The target was glycine cleavage system protein H from a Pseudomonadota bacterium.

Target sequence: MKEITEYQDGLLWMVEEGDAMLIGITQSALDACGAVGEVESADAGDEYEAGDWIGEIRGKNSTIDIVAPFDLKVVEVNEQVVDQPSQLEDDPTGDAWILRVERATADE

Starting minibinder sequence: SELRELLREAIRRFRESGDERKLIRDLKKVFYKFGLKPLLDYAYDHRGDEEAVRAFLERARREERYREGFRNGLFLAVLAEIARGRIGEIANLN

Computed backbone of the complex, before any changes:
Amino acid sequence: MKEITEYQDGLLWMVEEGDAMLIGITQSALDACGAVGEVESADAGDEYEAGDWIGEIRGKNSTIDIVAPFDLKVVEVNEQVVDQPSQLEDDPTGDAWILRVERATADE
Amino acid sequence: SELRELLREAIRRFRESGDERKLIRDLKKVFYKFGLKPLLDYAYDHRGDEEAVRAFLERARREERYREGFRNGLFLAVLAEIARGRIGEIANLN
Repeated sequence: MKEITEYQDGLLWMVEEGDAMLIGITQSALDACGAVGEVESADAGDEYEAGDWIGEIRGKNSTIDIVAPFDLKVVEVNEQVVDQPSQLEDDPTGDAWILRVERATADE
Repeated sequence: SELRELLREAIRRFRESGDERKLIRDLKKVFYKFGLKPLLDYAYDHRGDEEAVRAFLERARREERYREGFRNGLFLAVLAEIARGRIGEIANLN
């Protein structure tokens, strides 16, 4: 059972998937940014602090920054979305995730 | 300043990697932290059109939110090289 949490003023969503978290863009953000021309992500394997920029979605009208909601490590980038960004418009809340991340812990 | 130190770190990584796309991502992260990313986005999107970027920056420098950036020589030098479309030259800044 997926429970979706919105963050970054309702522009982004996140959902637990096993030990990881998926991050994507909300319909509200897609409506505001317009046709998506590019999706960019920080490299997989890198660690980030809460509040760090970790990617962006570039639409016709504006760019939506993807900001780390907590200390995390980027595990995977959705290459299908990077290769064909219009997939975000078709399914913004589920299958069109952008980043898979894991929480970074202080004791690691 | 913290801005200067983070910019120097991004440049040092660029000297090691030679990867201009990674440099731009590192710079976006730094500029975002200080509320300066709109300046980087414009310069990068219009790289090579030095006149357009300079005109934009002259308008932006009147905004208080960008004051810390415009007081920082390394910040301005980075944007200038991007405006010229010579991102590789950023490796030569101190």

All structures and effects on binding described here were computed rather than measured.

The first trial introduced R25E into helix 2 of the starting design, which served as the initial reference. Binder Arg25 had rested against target Glu40 and Trp53 and formed a salt bridge with Asp43. The substitution was predicted to weaken binding and was discarded. Glu25 still touched Trp53, but its carboxylate lay near that of Asp43, and binder Lys29 lost contact with target Tyr48. Repulsion between the acidic side chains was the likely cause.

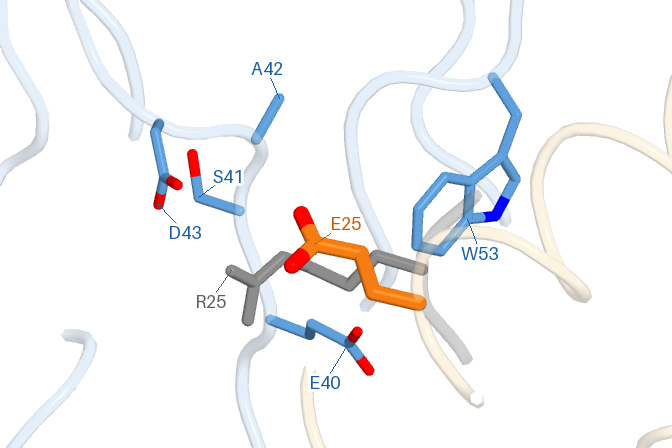
The R25E substitution, with the old side chain in gray, the new one in orange and target residues, including Glu40, Asp43 and Trp53, in blue. The close-ups each come from a single predicted structure, whose polar contacts are dashed; a bond that most other predictions lack is treated as absent in the text.

The second trial, D45E, lengthened an acidic side chain in binder helix 3 that had formed a salt bridge with target Arg58. Predicted binding was essentially unchanged, and the reference was retained. Glu45 made no stable contact with the target despite keeping the charge, suggesting that the bridge contributed little in this design.

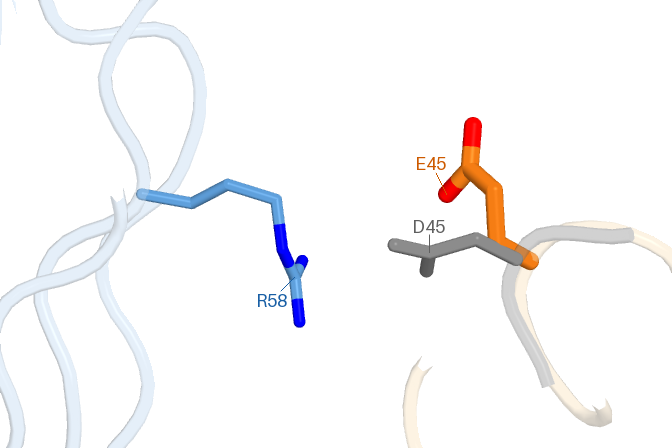
The D45E substitution beside target Arg58.

In the third trial, Y32S replaced a tyrosine in binder helix 2 that had lain against target Trp53, Asp65 and Val67. The variant came out far behind in the prediction. Ser32 only grazed Trp53. Serine kept a hydroxyl group but lacked the ring, so the loss probably reflected the nonpolar surface that it could no longer cover.

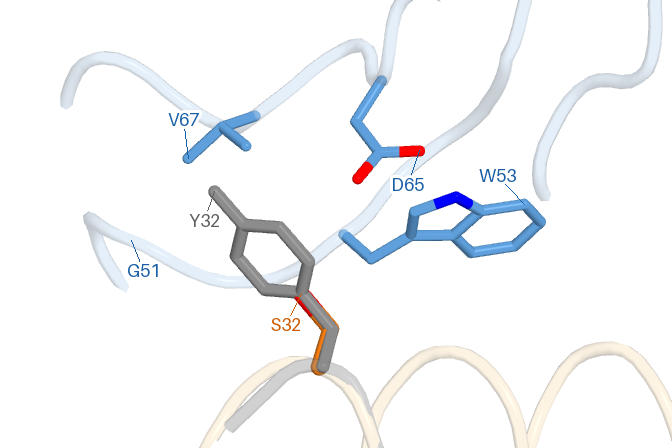
The Y32S substitution with target Gly51, Trp53, Asp65 and Val67.

The fourth trial made K37Y in helix 3. Binder Lys37 had leaned on target Trp53 while forming salt bridges with Glu56 and Asp65. The calculation strongly disfavored the substitution. The variant could not be placed reliably on the target, leaving its contacts unknown, but a rigid, neutral ring presumably could not replace a flexible cation between acidic groups.

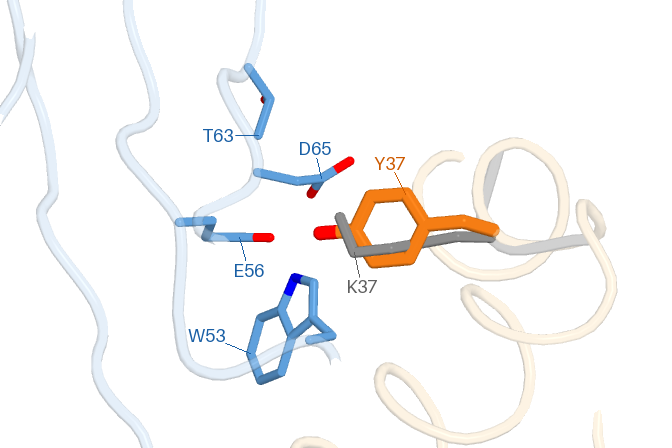
The K37Y variant laid onto the reference pose, with target Trp53, Glu56, Thr63 and Asp65.

The fifth trial, D45S, put a small neutral residue in place of the binder aspartate that paired with target Arg58. It came out about level with the reference in the prediction and was not adopted. Ser45 had no lasting partner on the target, which implied that the negative charge was dispensable in this background.

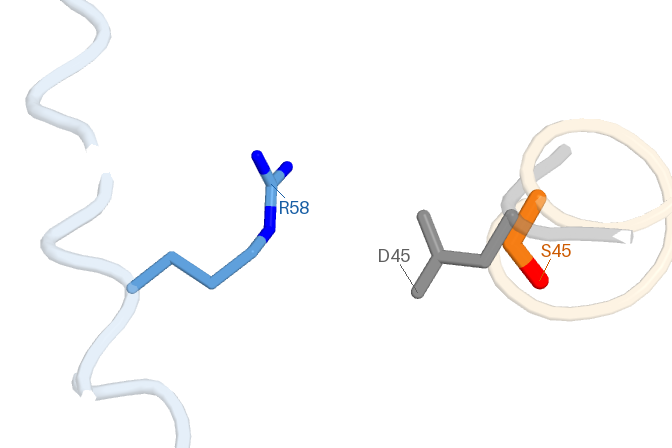
The D45S substitution beside target Arg58.

In the sixth trial, K37H exchanged the binder lysine that contacted target Trp53, Glu56 and Asp65 for histidine. The variant was predicted to bind much more weakly, and no dependable arrangement of the complex emerged. Being shorter than lysine and mostly uncharged at neutral pH, histidine was probably unable to sustain the salt bridges.

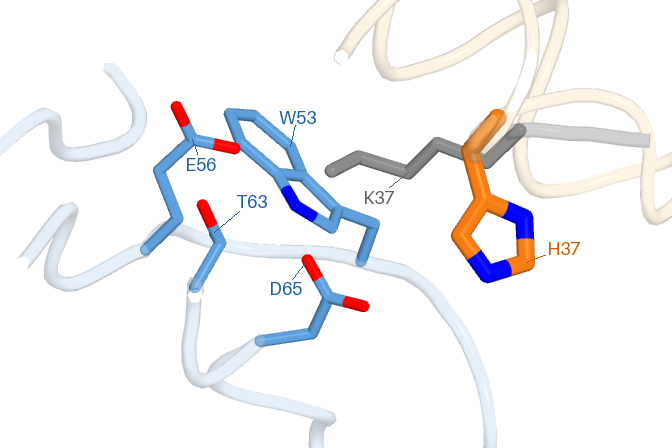
The K37H substitution with target Trp53, Glu56, Thr63 and Asp65.

The seventh trial introduced K22S in helix 2, where binder Lys22 had only brushed target Asp43. The variant underperformed in silico. Ser22 made no persistent contact, and so small a structural change did not readily explain the result. One possibility was that the lysine had attracted the acidic target surface from a distance.

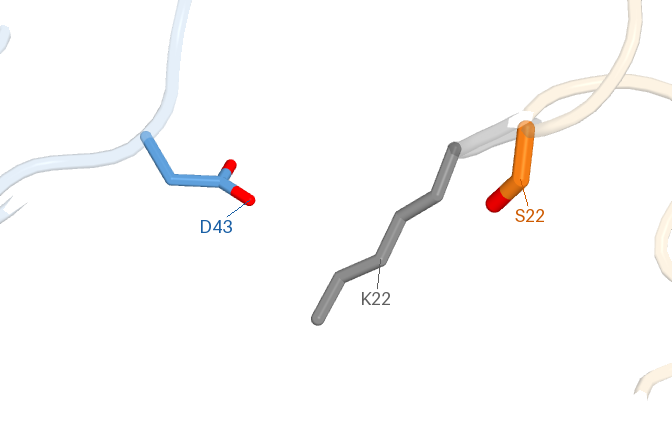
The K22S substitution near target Asp43.

The eighth trial made K28H in helix 2. Binder Lys28 had formed salt bridges with target Glu40 and Glu56 and lain along Trp53 and Glu56, close to the positive charge of Arg58. The substitution was predicted to weaken binding. His28 kept only the Trp53 contact, while binder Arg21 paired with Glu40 and binder Arg25 ceased to touch it. The new pairing apparently did not make up for the lost lysine bridges.

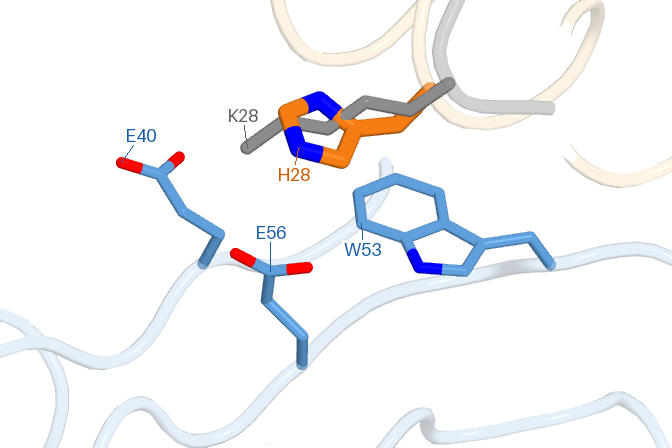
The K28H substitution with target Glu40, Trp53 and Glu56.

The ninth trial, K37G, removed the binder side chain that ran past target Trp53 to Glu56 and Asp65. The variant fell far behind in the prediction, and its position on the target was uncertain. Loss of both charge and packing was the simplest explanation, although glycine might also have loosened helix 3.

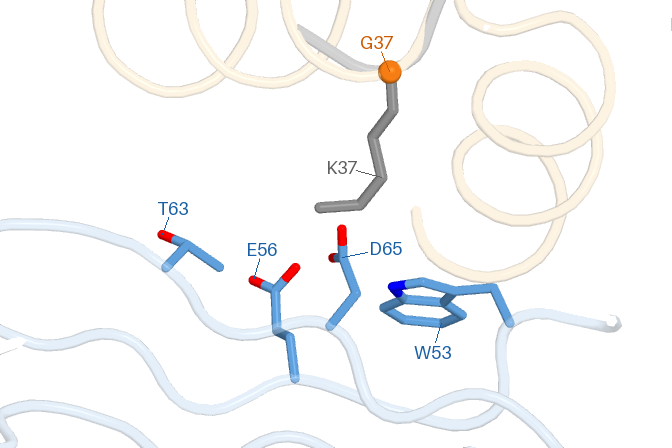
The K37G variant laid onto the reference pose, with target Trp53, Glu56, Thr63 and Asp65.

In the tenth trial, K28I placed a branched hydrocarbon where binder Lys28 had touched target Trp53 and bridged Glu40 and Glu56. It was heavily disfavored by the calculation. Ile28 contacted Trp53 alone. Binder Arg21 again paired with Glu40, and binder Lys29 gave up its packing and salt bridge with target Asp52 for a hydrogen bond to Tyr48. Nonpolar contact thus seemed insufficient at position 28, and the rearrangement of Lys29 may have helped make isoleucine costlier than histidine.

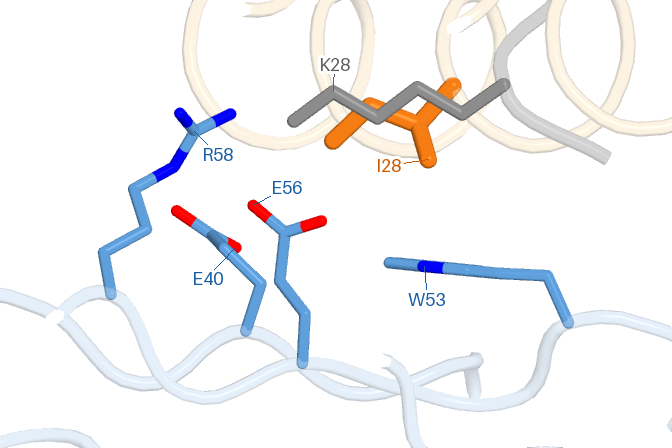
The K28I substitution with target Glu40, Trp53, Glu56 and Arg58.

The eleventh trial, Y32V, substituted valine for the binder ring that covered target Trp53, Asp65 and Val67. Binding was predicted to weaken greatly. No trustworthy placement was obtained from which to read new contacts. Taken with Y32S, the result suggested that hydrophobicity alone was inadequate and that the site needed the reach and flat face of a ring.

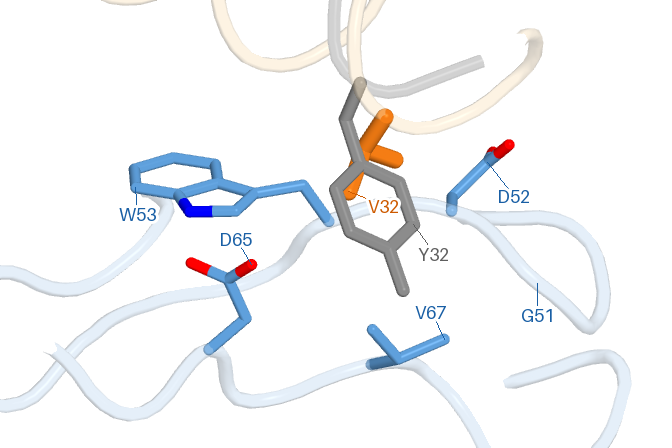
The Y32V substitution with target residues including Trp53, Asp65 and Val67.

The twelfth trial, K37E, reversed the charge of the binder residue that lay on target Trp53 and paired with Glu56 and Asp65. The variant underperformed by a wide margin in silico and had no well-defined binding mode. In the reference geometry, glutamate would have faced acidic neighbors, probably adding repulsion to the loss of the bridges.

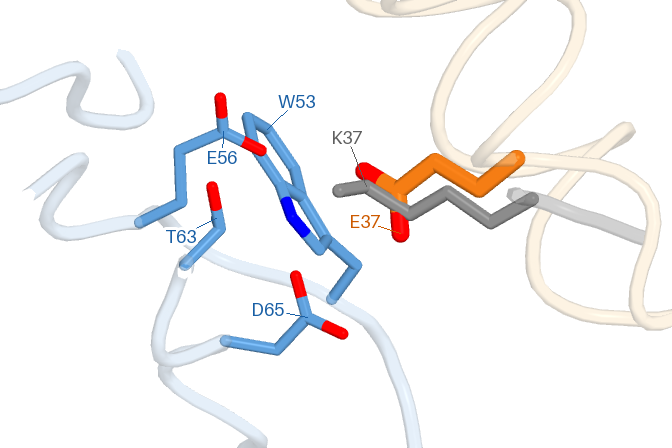
The K37E substitution with target Trp53, Glu56, Thr63 and Asp65.

In the thirteenth trial, D45I replaced the binder's acidic partner for target Arg58 with a nonpolar residue. The calculation showed no clear preference, so the starting design remained the reference. Ile45 did not engage the target steadily. The tolerance of glutamate, serine and isoleucine alike suggested that this design depended little on position 45.

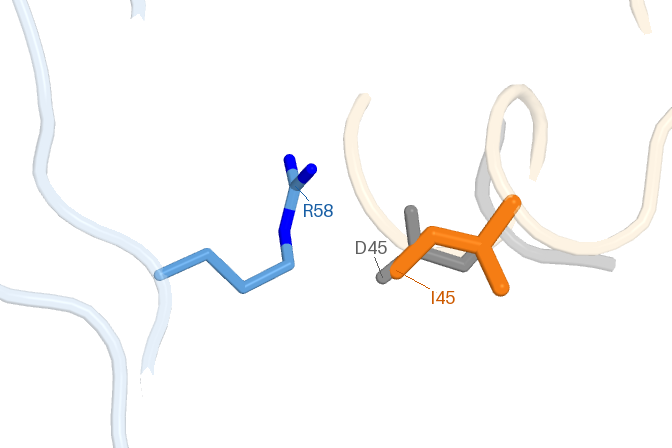
The D45I substitution beside target Arg58.

The fourteenth trial introduced D41Q in helix 3, where binder Asp41 had sat near the like charge of target Glu56. The substitution was predicted to strengthen binding, and the variant became the reference. Gln41 rested against target Arg58, and binder Lys28 was no longer close to that arginine. The longer, neutral amide probably relieved repulsion while adding packing, although these effects could not be separated.

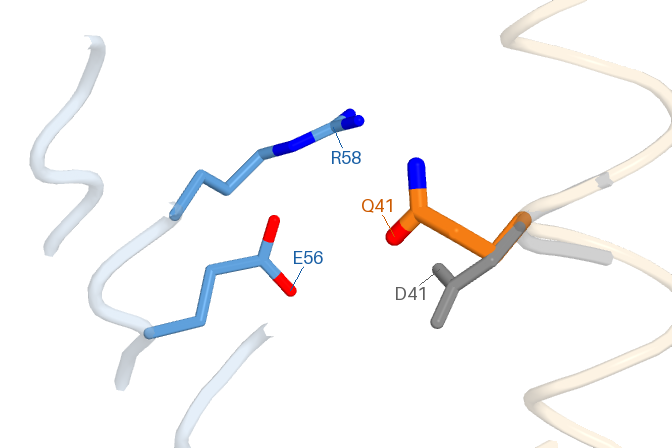
The D41Q substitution with target Glu56 and Arg58.

The fifteenth trial added R25Q to this reference, in which binder Arg25 touched target Glu40 and formed a salt bridge with Asp43. The variant came out ahead in the prediction and, carrying both D41Q and R25Q, became the reference. Gln25 hydrogen-bonded to target Glu40 and the backbone of Ser41 and lay against Trp53, while binder Arg21 took over the bridge to Asp43. Glutamine, though similar in shape to the glutamate tried earlier, was neutral and could donate hydrogen bonds, which plausibly explained their opposite outcomes.

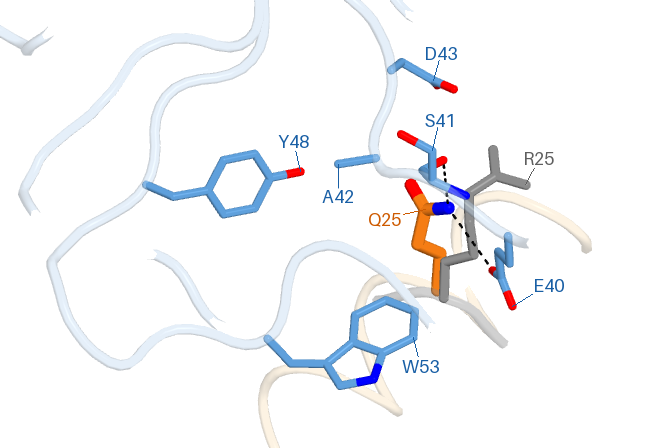
The R25Q substitution with target residues including Glu40, Ser41, Asp43 and Trp53.

The sixteenth trial applied D45S to the updated reference, where binder Asp45 still paired with target Arg58. The variant was predicted to bind more weakly, and aspartate was kept. Ser45 lacked a stable contact, just as in the fifth trial, so the local change did not account for the different outcome. The bridge may have mattered more once binder Gln41 also touched Arg58, but the backgrounds differed at position 25 as well.

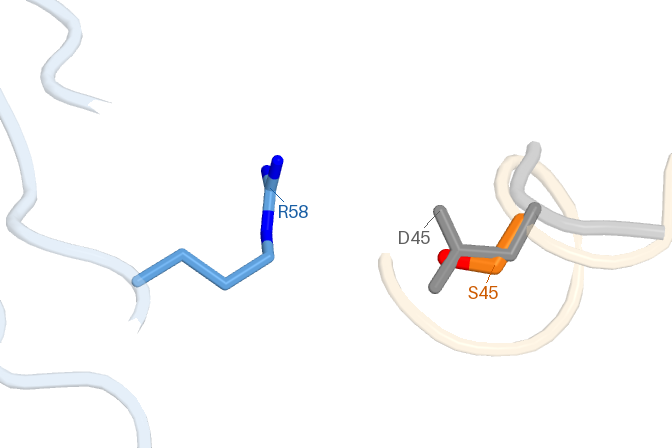
The D45S substitution shown with target Arg58.

The seventeenth trial made K29F in helix 2, where binder Lys29 lay against target Tyr48 and Asp52. It was disfavored by the calculation and set aside. Phe29 kept those contacts and reached Trp53, binder Lys28 gained packing against target Glu56, and binder Lys33 paired with Asp52. However, the salt bridges from binder Arg21 and Lys22 to target Asp43 and Asp46, respectively, disappeared, as did the hydrogen bond from binder Gln25 to target Glu40. These polar losses appeared to outweigh the gains.

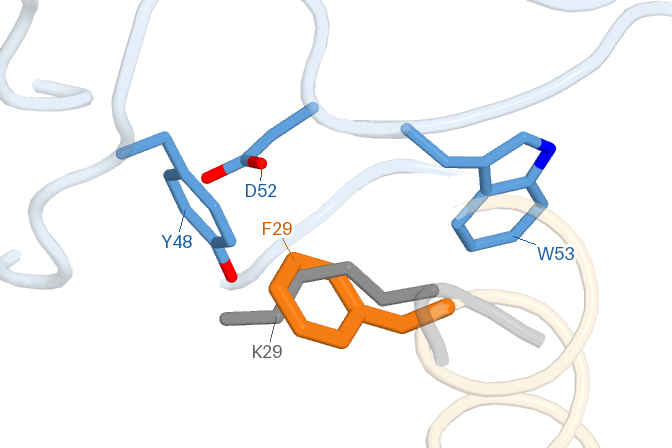
The K29F substitution with target Tyr48, Asp52 and Trp53.

In the eighteenth trial, Y32F removed the hydroxyl from the binder ring resting on target Trp53, Asp65 and Val67. The variant performed about as well as the reference in silico, and tyrosine was retained. Phe32 touched the same residues, supporting the inference that the ring supplied most of this position's contribution.

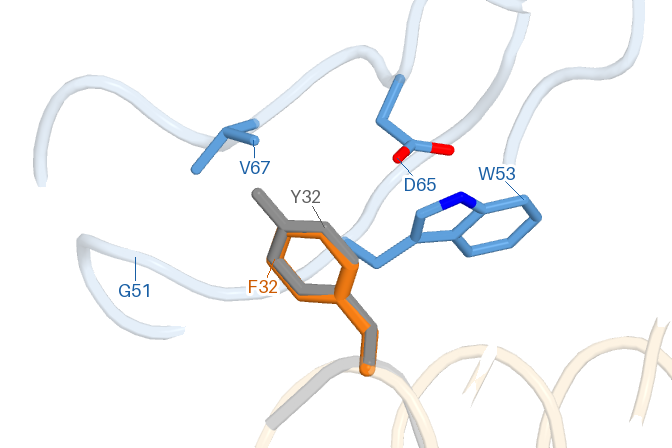
The Y32F substitution with target Gly51, Trp53, Asp65 and Val67.

The nineteenth trial, K37A, shortened the binder lysine that touched target Trp53 and bridged Glu56 and Asp65. The variant was predicted to bind far more weakly and could not be positioned with confidence. Because alanine generally suits helices, the result pointed to the missing lysine interactions, more than to helix disruption or crowding, as the defect shared by the substitutions at this position.

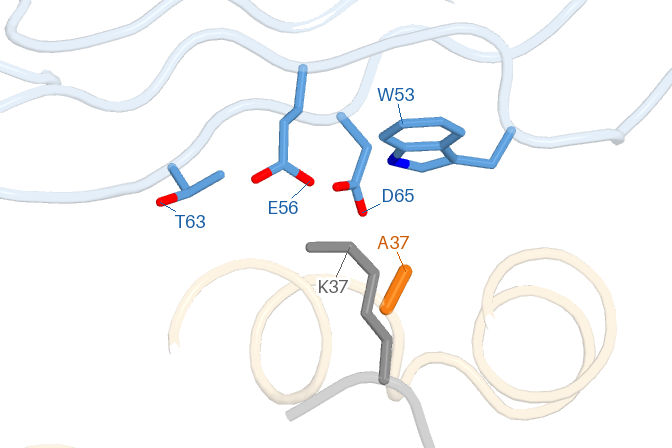
The K37A substitution with target Trp53, Glu56, Thr63 and Asp65.

The best design overall carried R25Q and D41Q and was predicted to bind more tightly than the starting design, through a confidently modelled interface.

Final minibinder sequence: SELRELLREAIRRFRESGDERKLIQDLKKVFYKFGLKPLLQYAYDHRGDEEAVRAFLERARREERYREGFRNGLFLAVLAEIARGRIGEIANLN

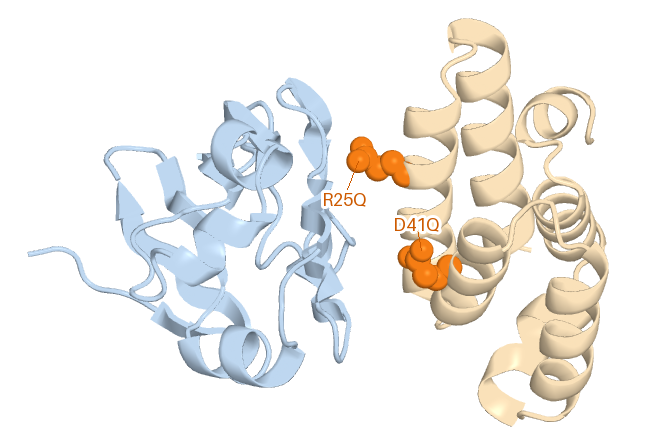
The final complex, with the target in pale blue, the binder in pale orange and the substituted side chains, Gln25 and Gln41, as orange spheres.

Taken together, the predictions favored a binder that surrounded target Trp53 while complementing the acidic residues around it. Binder positions 28, 32 and 37 appeared to carry the interface. Lysine was preferred to every alternative tried at 28 and 37, probably because its hydrocarbon stem could lie on Trp53 while its charged tip reached Glu40 and Glu56, or Glu56 and Asp65. Position 32 called for an aromatic ring over target Trp53 and Val67, with tyrosine and phenylalanine serving about equally.

Around this core, the calculations favored glutamine at binder position 25, hydrogen-bonding to target Glu40 and Ser41, and at 41, against target Arg58. They also favored keeping binder Lys22 and Lys29 and, once both glutamines were present, Asp45. The changes to avoid, according to the predictions, were acidic side chains at binder positions 25, 37 and 41, small residues at 32, loss of the positive charge at 28 or 37, and added bulk at 29 that came at the expense of polar contacts elsewhere.